# A helical minibinder against an ABM domain protein

The target was an ABM domain-containing protein from Shewanella, and the sequence used may cover just one domain of it. Its binding site spanned a set of strands and the neighbouring helices, with a hydrophobic middle and charged residues around the rim.

Target sequence: MDQQGVFITAEIHIKDEVPLAQGIAAVRQFCVDMNSEPGCSLAMALQNKTNPKQFVFWERYNDQAAFDAHFAADHTQAFIKSALTDLKQAFDYQLLTTEG

The binder was an 81-residue miniprotein built on two helices.

Starting design: NEEKIRQAEAKLRILRRQEAELARKVKAVFEKMKRLDESGDMSDEEDDELQLEALLLLRQMVGVKIQIRQTEAYLRELRAQ

Folding the sequences together gives this model.
């Protein structure tokens, strides 16, 4: 019945003191890690073309248990503890269906 | 079905109050992070702690929203019988 999944966007900025190349490498690796999660069906990082240290992650998890596992994942904890980025916004969404 | 409908409606009222409280907390944490970042008043450790708090609150809010959707669907099924 609830086949929507959990859709998240998270706006993150590489900190001013972090070199751009280092920040990009960390963001790229985190996307690879998120896509390795069995419950993560989508993880993309979209880079702002005008402000290259600014990104939006687009994420989808199969259900709440998958989203909980994402928070518990070693790579998620490591990304946060690396302290390379600031989290500016995060929102959840529901899928707007075209069926029906 | 009347008793099940009443129970589902009561559950929805509780969940919607929880969602509203969590939404306020999430907004407040992001506003605090923004203020501290603009002022330069926050260490990297304090920033990381606030980011973890924001993510925990978001996780809780997502969970409550899923329960709301499930309860609404259940209520619709009950009312259609």
């Amino acid at each position: 019945m609830d086949q929507q999944g959990v859709f998240i966007t998270a706006e993150i900025h590489i900190k001013d003191e972090v070199p751009l190349a280092q920040g990009i490498a960390a963001v790229r690796q985190f996307c690879v890690d998120m896509n390795s999660e069995p419950g993560c069906s989508l993880a993309m990082a979209l880079q702002n073309k005008t402000n290259p240290k600014q990104f939006v992650f687009w994420e989808r998890y199969n259900d709440q248990a998958a989203f909980d596992a994402h928070f518990a994942a070693d790579h998620t904890q490591a990304f946060i503890k690396s302290a390379l980025t600031d989290l500016k916004q995060a929102f959840d969404y529901q899928l707007l269906t075209t069926e029906g | 079905n009347e008793e099940k409908i009443r129970q589902a409606e009561a559950k929805l009222r509780i969940l919607r109050r929880q969602e509203a409280e969590l939404a306020r907390k999430v907004k407040a944490v992001f506003e605090k992070m923004k203020r501290l970042d603009e002022s330069g008043d926050m260490s990297d450790e304090e920033d990381d702690e606030l980011q973890l708090e924001a993510l925990l609150l978001l996780r809780q809010m997502v969970g409550v929203k899923i329960q709301i959707r499930q309860t609404e669907a259940y209520l619709r099924e009950l009312r259609a019988q």

All the structures and outcomes described here were computed, and none has been tested at the bench.

In the starting model, the binder's second helix supplied most of the interface. Its L52, L55 and V62 covered a patch formed by target V6, F67, F71, I80 and L87, while D44, D47, R59, K65 and R69 made salt bridges around them. From the first helix, F30 lay along the target strand running from L87 to A90. Each trial was compared with the parent, meaning the best design up to that point, and every mutation was in the binder.

## The second helix and the hydrophobic patch

Trial 1 was R59->Y, after which the binder was predicted to hold the target far more loosely than the parent did. The arginine had rested against D68 and F71 on a target helix, pairing its charge with D68. The tyrosine variant could not be placed reliably, so its contacts are unknown. A stiff, wide ring may have fitted poorly where a flexible chain had lain.

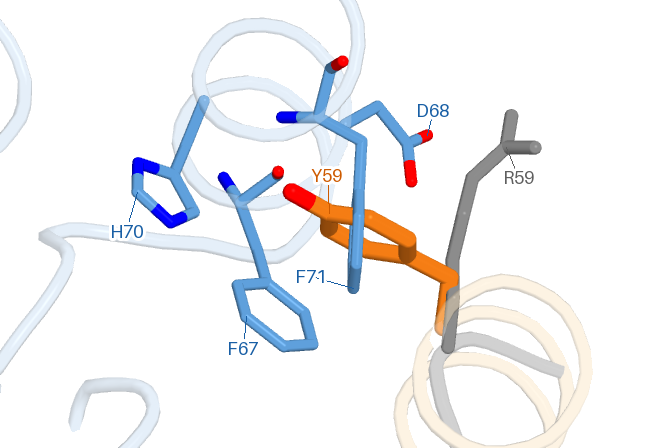
R59->Y is laid onto the parent's pose, with the old side chain in gray, the new one in orange, and target F67, D68, H70 and F71 in blue. The close-ups each come from a single predicted structure, whose polar contacts are dashed; the text follows the consensus of the predictions, so the two can differ.

As a result of D48->Y + Q51->Y + R59->H in trial 2, predicted affinity decreased sharply. Binder D48 had only grazed target I80, K81 and A83, but Q51 had hydrogen bonded to the backbone of target T85 and L87, and R59 had paired with target D68. With rings at all three positions, no convincing binding mode emerged, and the loss cannot be assigned to any one of them.

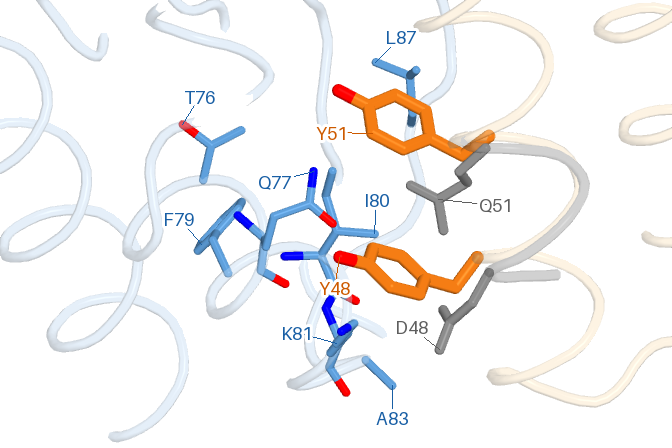
Q51->Y and D48->Y are laid onto the parent's pose near target I80, K81, A83 and L87.

What L58->Y did to modelled binding in trial 3 was reduce it greatly. The leucine had been just within reach of I8, A90 and D92 on the target's strands. Such light contact need not mean spare room, and I suspect tyrosine was too large, although the variant's pose was too uncertain to confirm it.

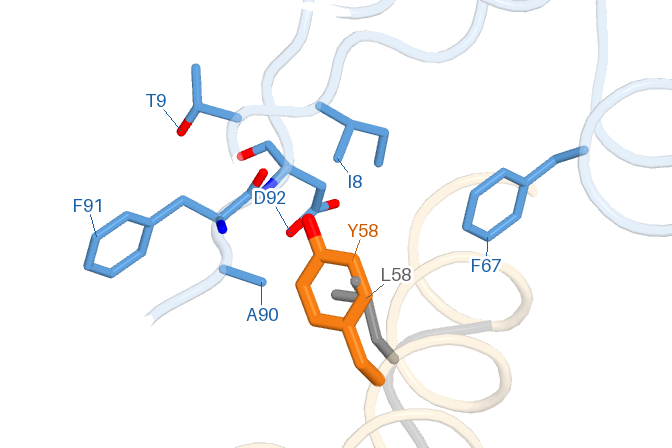
L58->Y is shown with target I8, F67, A90, F91 and D92.

With M33->W + L55->Y + R59->H, the binder in trial 4 was predicted to bind much less tightly. M33, on the first helix, had merely brushed target L87, whereas L55 had nestled among target F71, I80 and L87. The arginine facing target D68 was replaced as well. Crowding of the hydrophobic patch is a reasonable guess, but there was no dependable complex to inspect and the mutations were not separated.

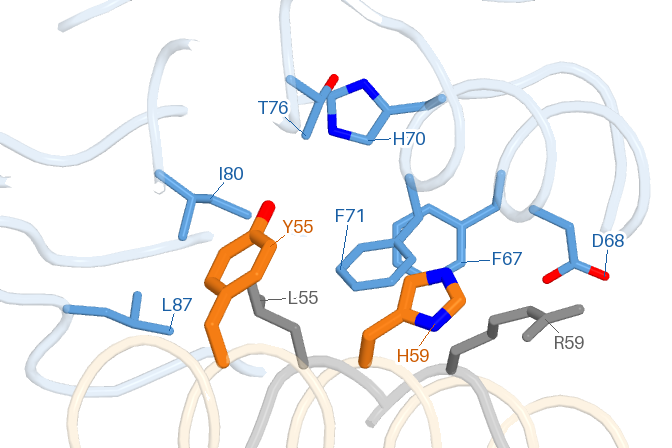
L55->Y and R59->H are shown against target D68, F71, I80 and L87.

## The rim and the centre of the site

Basically, R69->N in trial 5 pushed predicted binding steeply downward. R69, well along the second helix, had formed a salt bridge with D2 near the target's N-terminus. Asparagine is shorter and uncharged, so it could not make that pair. The variant had no well-defined position on the target, and I infer that reach, positive charge or both mattered here.

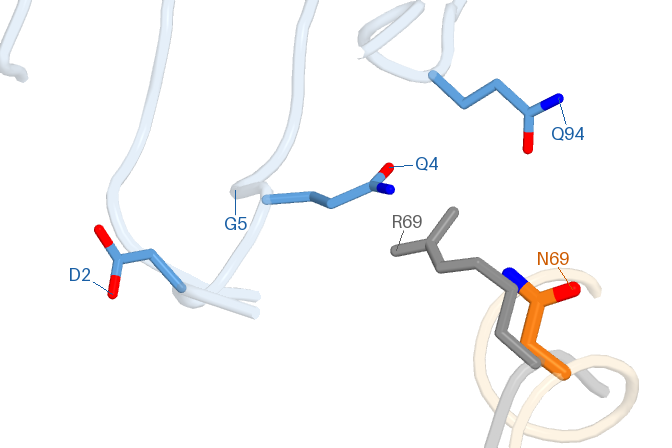
R69->N is shown beside target D2, Q4, G5 and Q94.

After V26->K + L55->I + R59->M in trial 6, the modelled binder held on more loosely than the parent. V26, on the first helix, had made no lasting target contact, while L55 and R59 had both leaned on target F71. Isoleucine branches closer to the backbone than leucine and might have filled the space by target I80 and L87 less well. With the pose unresolved, this result judged only the combination.

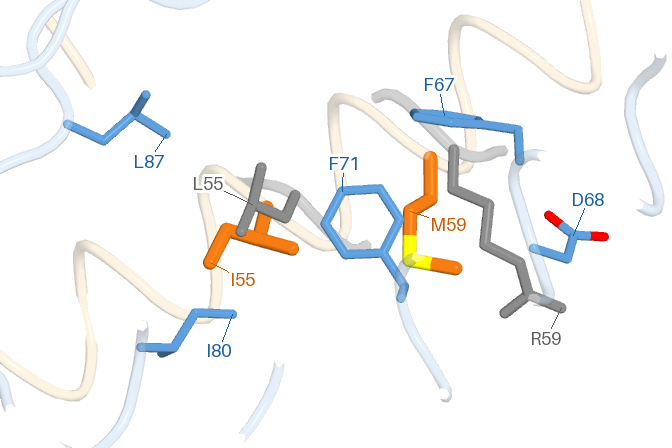
R59->M and L55->I are shown with target F67, D68, F71, I80 and L87.

Trial 7 made D47->Y + L55->W + L58->Y, and as a result computed affinity fell a long way. Binder D47 had formed a salt bridge with target K15, though it also lay near the like charge of target D86. The variant gave up that charge, swapped two leucines for large aromatics, and found no trustworthy placement. L58->Y had been very costly alone, so the other two mutations were hard to judge.

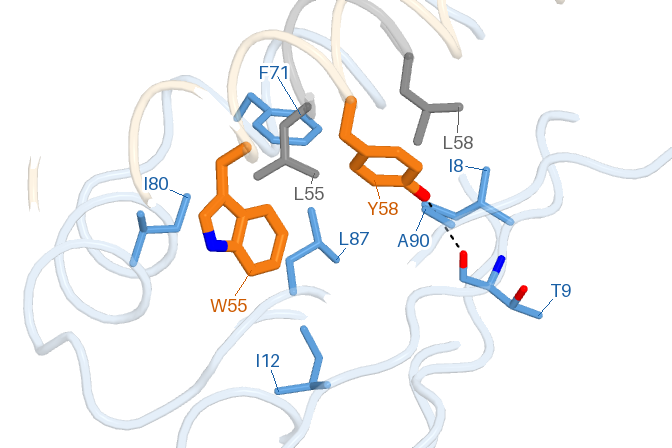
L58->Y and L55->W are shown among target I8, F71, I80, L87 and A90.

With Q70->G in trial 8, the binder appeared in the prediction to bind far less tightly. The glutamine had made only glancing contact with target D2, and the variant's pose was uncertain, so the contacts do not explain the drop. Glycine favors helices poorly and may have loosened the stretch carrying binder R69.

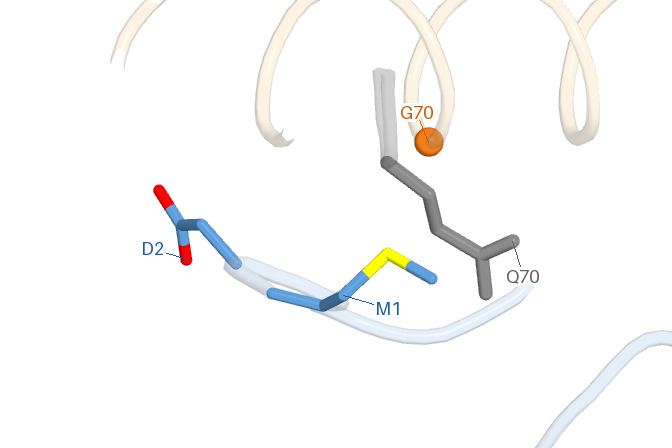
Q70->G is shown near target M1 and D2.

## Along the target strand from T85 to D92

What D37->A + I66->L + E77->L did in trial 9 was reduce predicted binding. On the first helix, D37 had paired with target K88 while sitting close to the negative target D86. On the second, I66 had touched target Q64, and E77 had no regular partner. Alanine offers no side-chain hydrogen bonds, and leucine changes the shape presented at position 66, but without a reliable pose I could not apportion the loss. The starting design remained the parent.

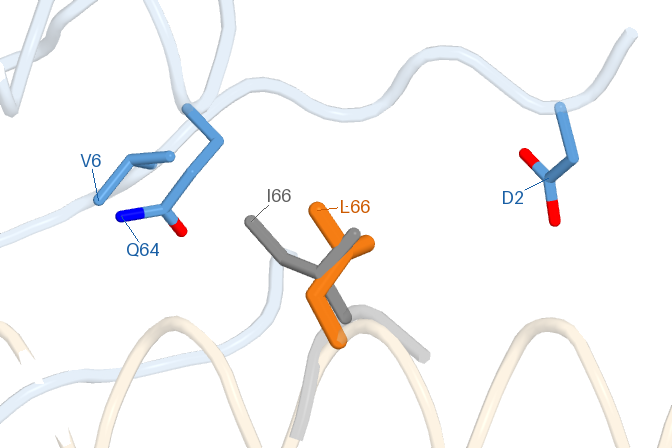
I66->L is shown with target D2, V6 and Q64.

In trial 10, D37->Q pushed predicted binding upward. The aspartate's salt bridge to target K88 had come with a like charge nearby at target D86. Glutamine lay against D86, hydrogen bonded to K88 and also bonded to the backbone of target L87. Elsewhere, binder M33 settled onto L87, while binder Q51 lost its packing against D86. A longer, neutral amide probably suited this mixed-charge spot because it kept polar contacts without the repulsion. This variant became the parent.

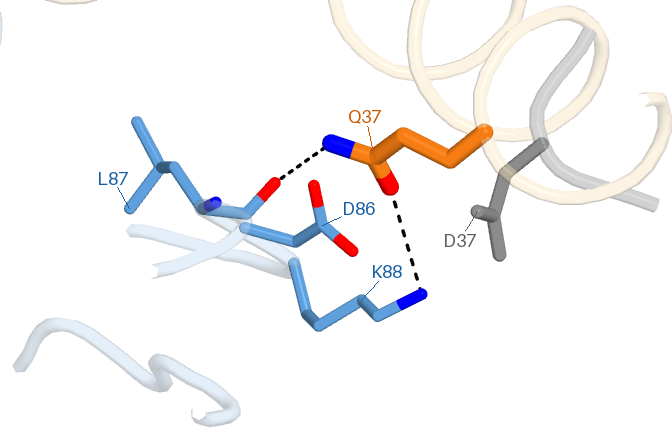
D37->Q is shown alongside target D86, L87 and K88.

After Q37->D + L55->I + A73->W in trial 11, the binder was expected to hold on far more loosely than the parent. The first mutation undid the glutamine and its hydrogen bonds, the second reshaped the side chain facing target F71, I80 and L87, and the third put a bulky ring where alanine had met target M1. No credible pose resulted. The reversal probably contributed, but the share of each mutation is unknown, and the parent kept Q37.

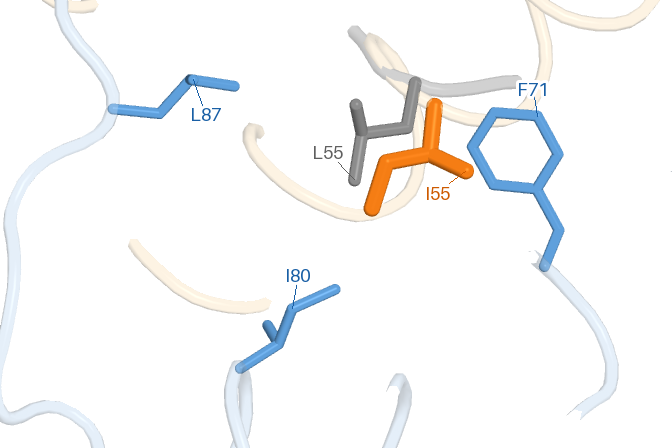
L55->I is laid onto the parent's pose among target F71, I80 and L87.

As a result of V26->K in trial 12, predicted affinity increased. Valine had made no persistent contact, whereas the longer lysine reached the backbone of target A90 and hydrogen bonded to it. Binder L58 also came to rest against target I8, F91 and D92, although the salt bridge between binder D44 and target K15 was lost. An extra tie to the strand may have seated that part of the binder more closely. K26 was carried forward, and its success alone suggests that trial 6 suffered from its other mutations or its different parent.

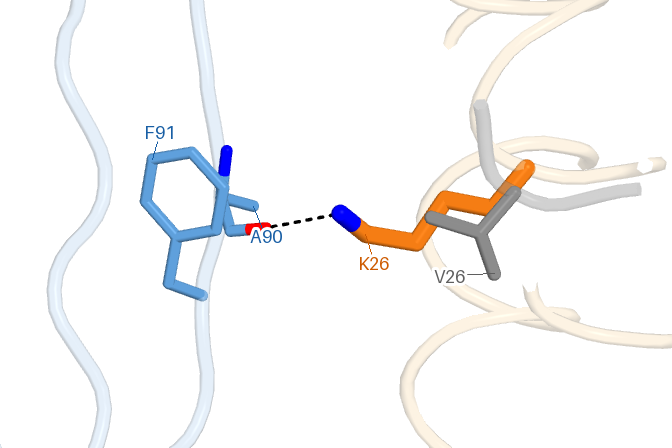
V26->K is shown next to target A90 and F91.

What Q51->F did to computed binding in trial 13 was cut it severely. In the parent, Q51 had hydrogen bonded to the backbone of target T85 and lain against target L87. Phenylalanine cannot make that bond and needs more room, and the variant could not be positioned with any certainty. Despite its hydrophobic neighbours, this position seemed to need a polar side chain.

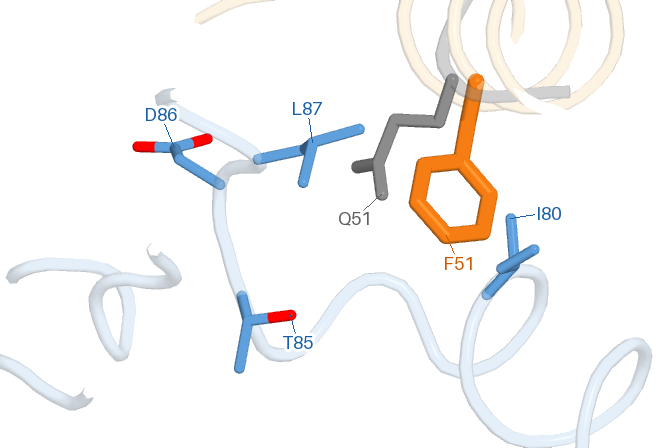
Q51->F is laid onto the parent's pose by target I80, T85, D86 and L87.

## The target's helices and the edges of the patch

With D48->A in trial 14, the binder was predicted to bind more tightly. The aspartate, early in the second helix, had by now been resting against target K81 without forming a salt bridge. Alanine kept that contact and added target I80, and binder R59 picked up target F67. A small nonpolar group probably suited the edge of the patch better than a carboxylate, and alanine's preference for helices may have helped. A48 joined the parent.

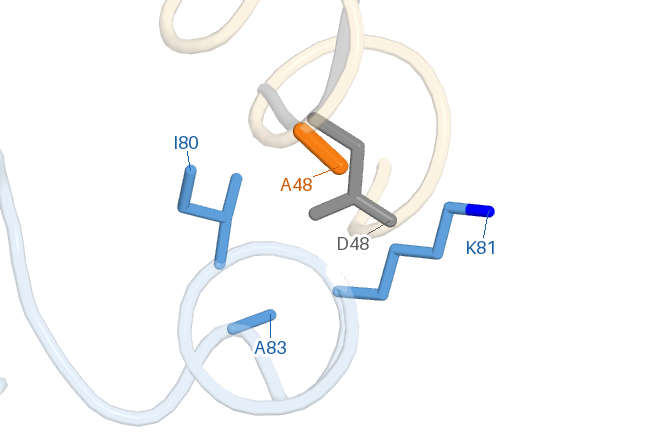
D48->A is shown facing target I80, K81 and A83.

Basically, M61->L in trial 15 moved predicted binding nowhere. Neither side chain kept up any contact with the target from this second-helix position, which fits the flat result. Binder L58 gained a contact with target F67 to no evident benefit, and the parent retained M61.

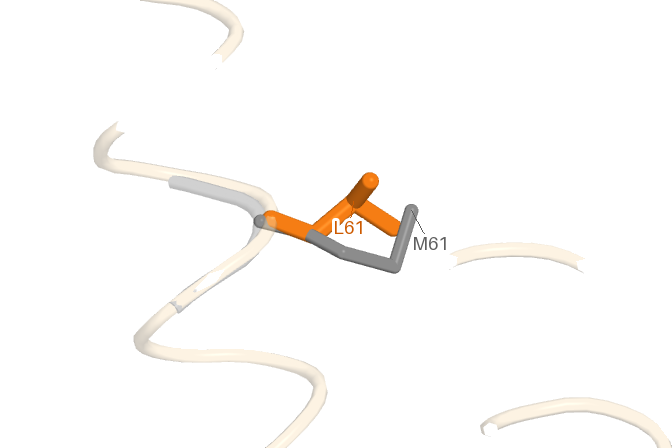
M61->L is shown with no target residue close enough to be drawn.

After R59->M in trial 16, the modelled binder held on about as tightly as the parent. Methionine lost the salt bridge to target D68 but lay across target F67, D68 and F71 just as arginine had. In this parent, at least, the packing of a long, flexible chain seemed to matter more than its charge, which would also fit the poor result for tyrosine in trial 1. R59 stayed.

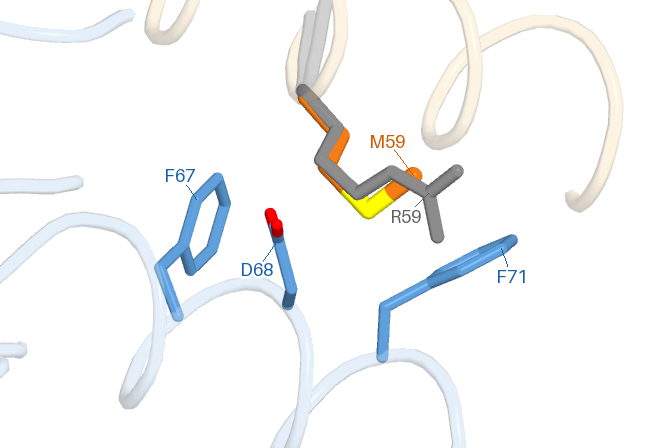
R59->M is shown against target F67, D68 and F71.

Trial 17 made M33->L + L56->S + K65->H, and as a result computed affinity increased. L33 only skimmed target L87, where methionine had made fuller contact. S56 still touched target F71, as the leucine had. H65 hydrogen bonded to target D92 in place of the lysine's packing and salt bridge. These contacts do not readily explain the gain, and no mutation was tried alone, so the credit belongs to the set. All three were kept.

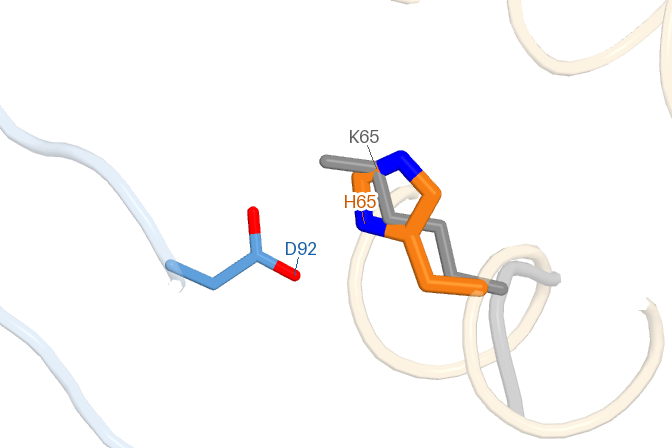
K65->H is shown beside target D92.

## The whole interface

The best design overall was the trial 17 variant, which differed from the start by V26->K + M33->L + D37->Q + D48->A + L56->S + K65->H. It was predicted to bind far better than the starting design, and its interface was modelled with confidence.

Final design: NEEKIRQAEAKLRILRRQEAELARKKKAVFEKLKRLQESGDMSDEEDAELQLEALSLLRQMVGVHIQIRQTEAYLRELRAQ

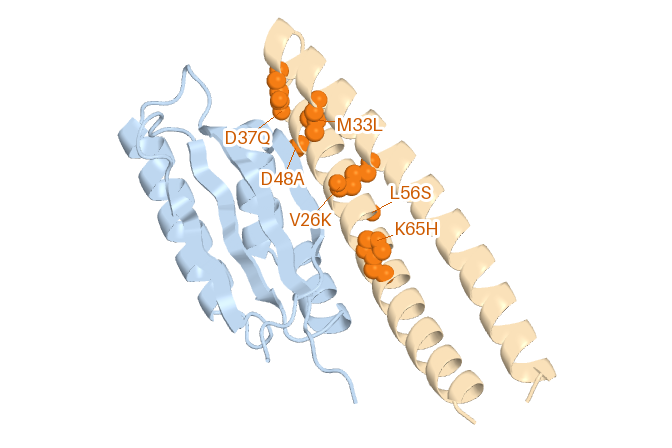
The final complex is shown with the target in pale blue, the binder in pale orange, and the side chains that differ from the start as orange spheres.

At the centre of this site, the predictions favored aliphatic side chains of moderate size, with binder L55 against target F71, I80 and L87, and L58 against the strands. Binder F30, L52 and V62 completed that surface, though they were never varied. Position 59 did best with a long, flexible chain, either arginine or methionine, and position 48 preferred alanine to aspartate.

Along the target strand, the predictions favored polar side chains long enough to hydrogen bond to the backbone: binder K26 to target A90, Q37 to L87, and Q51 to T85. At the rim, they supported keeping binder R69 opposite target D2, whereas the salt bridges from binder positions 44, 59 and 65 could be lost in variants that ranked as well as or better than their parents.

The predictions argued against an acid at binder position 37 beside target D86, against the aromatic replacements tried at 51, 58 and 59, and against glycine in the helix at 70. Every variant that replaced L55 also ranked lower, but always with other mutations present, so the case for keeping that leucine is less direct.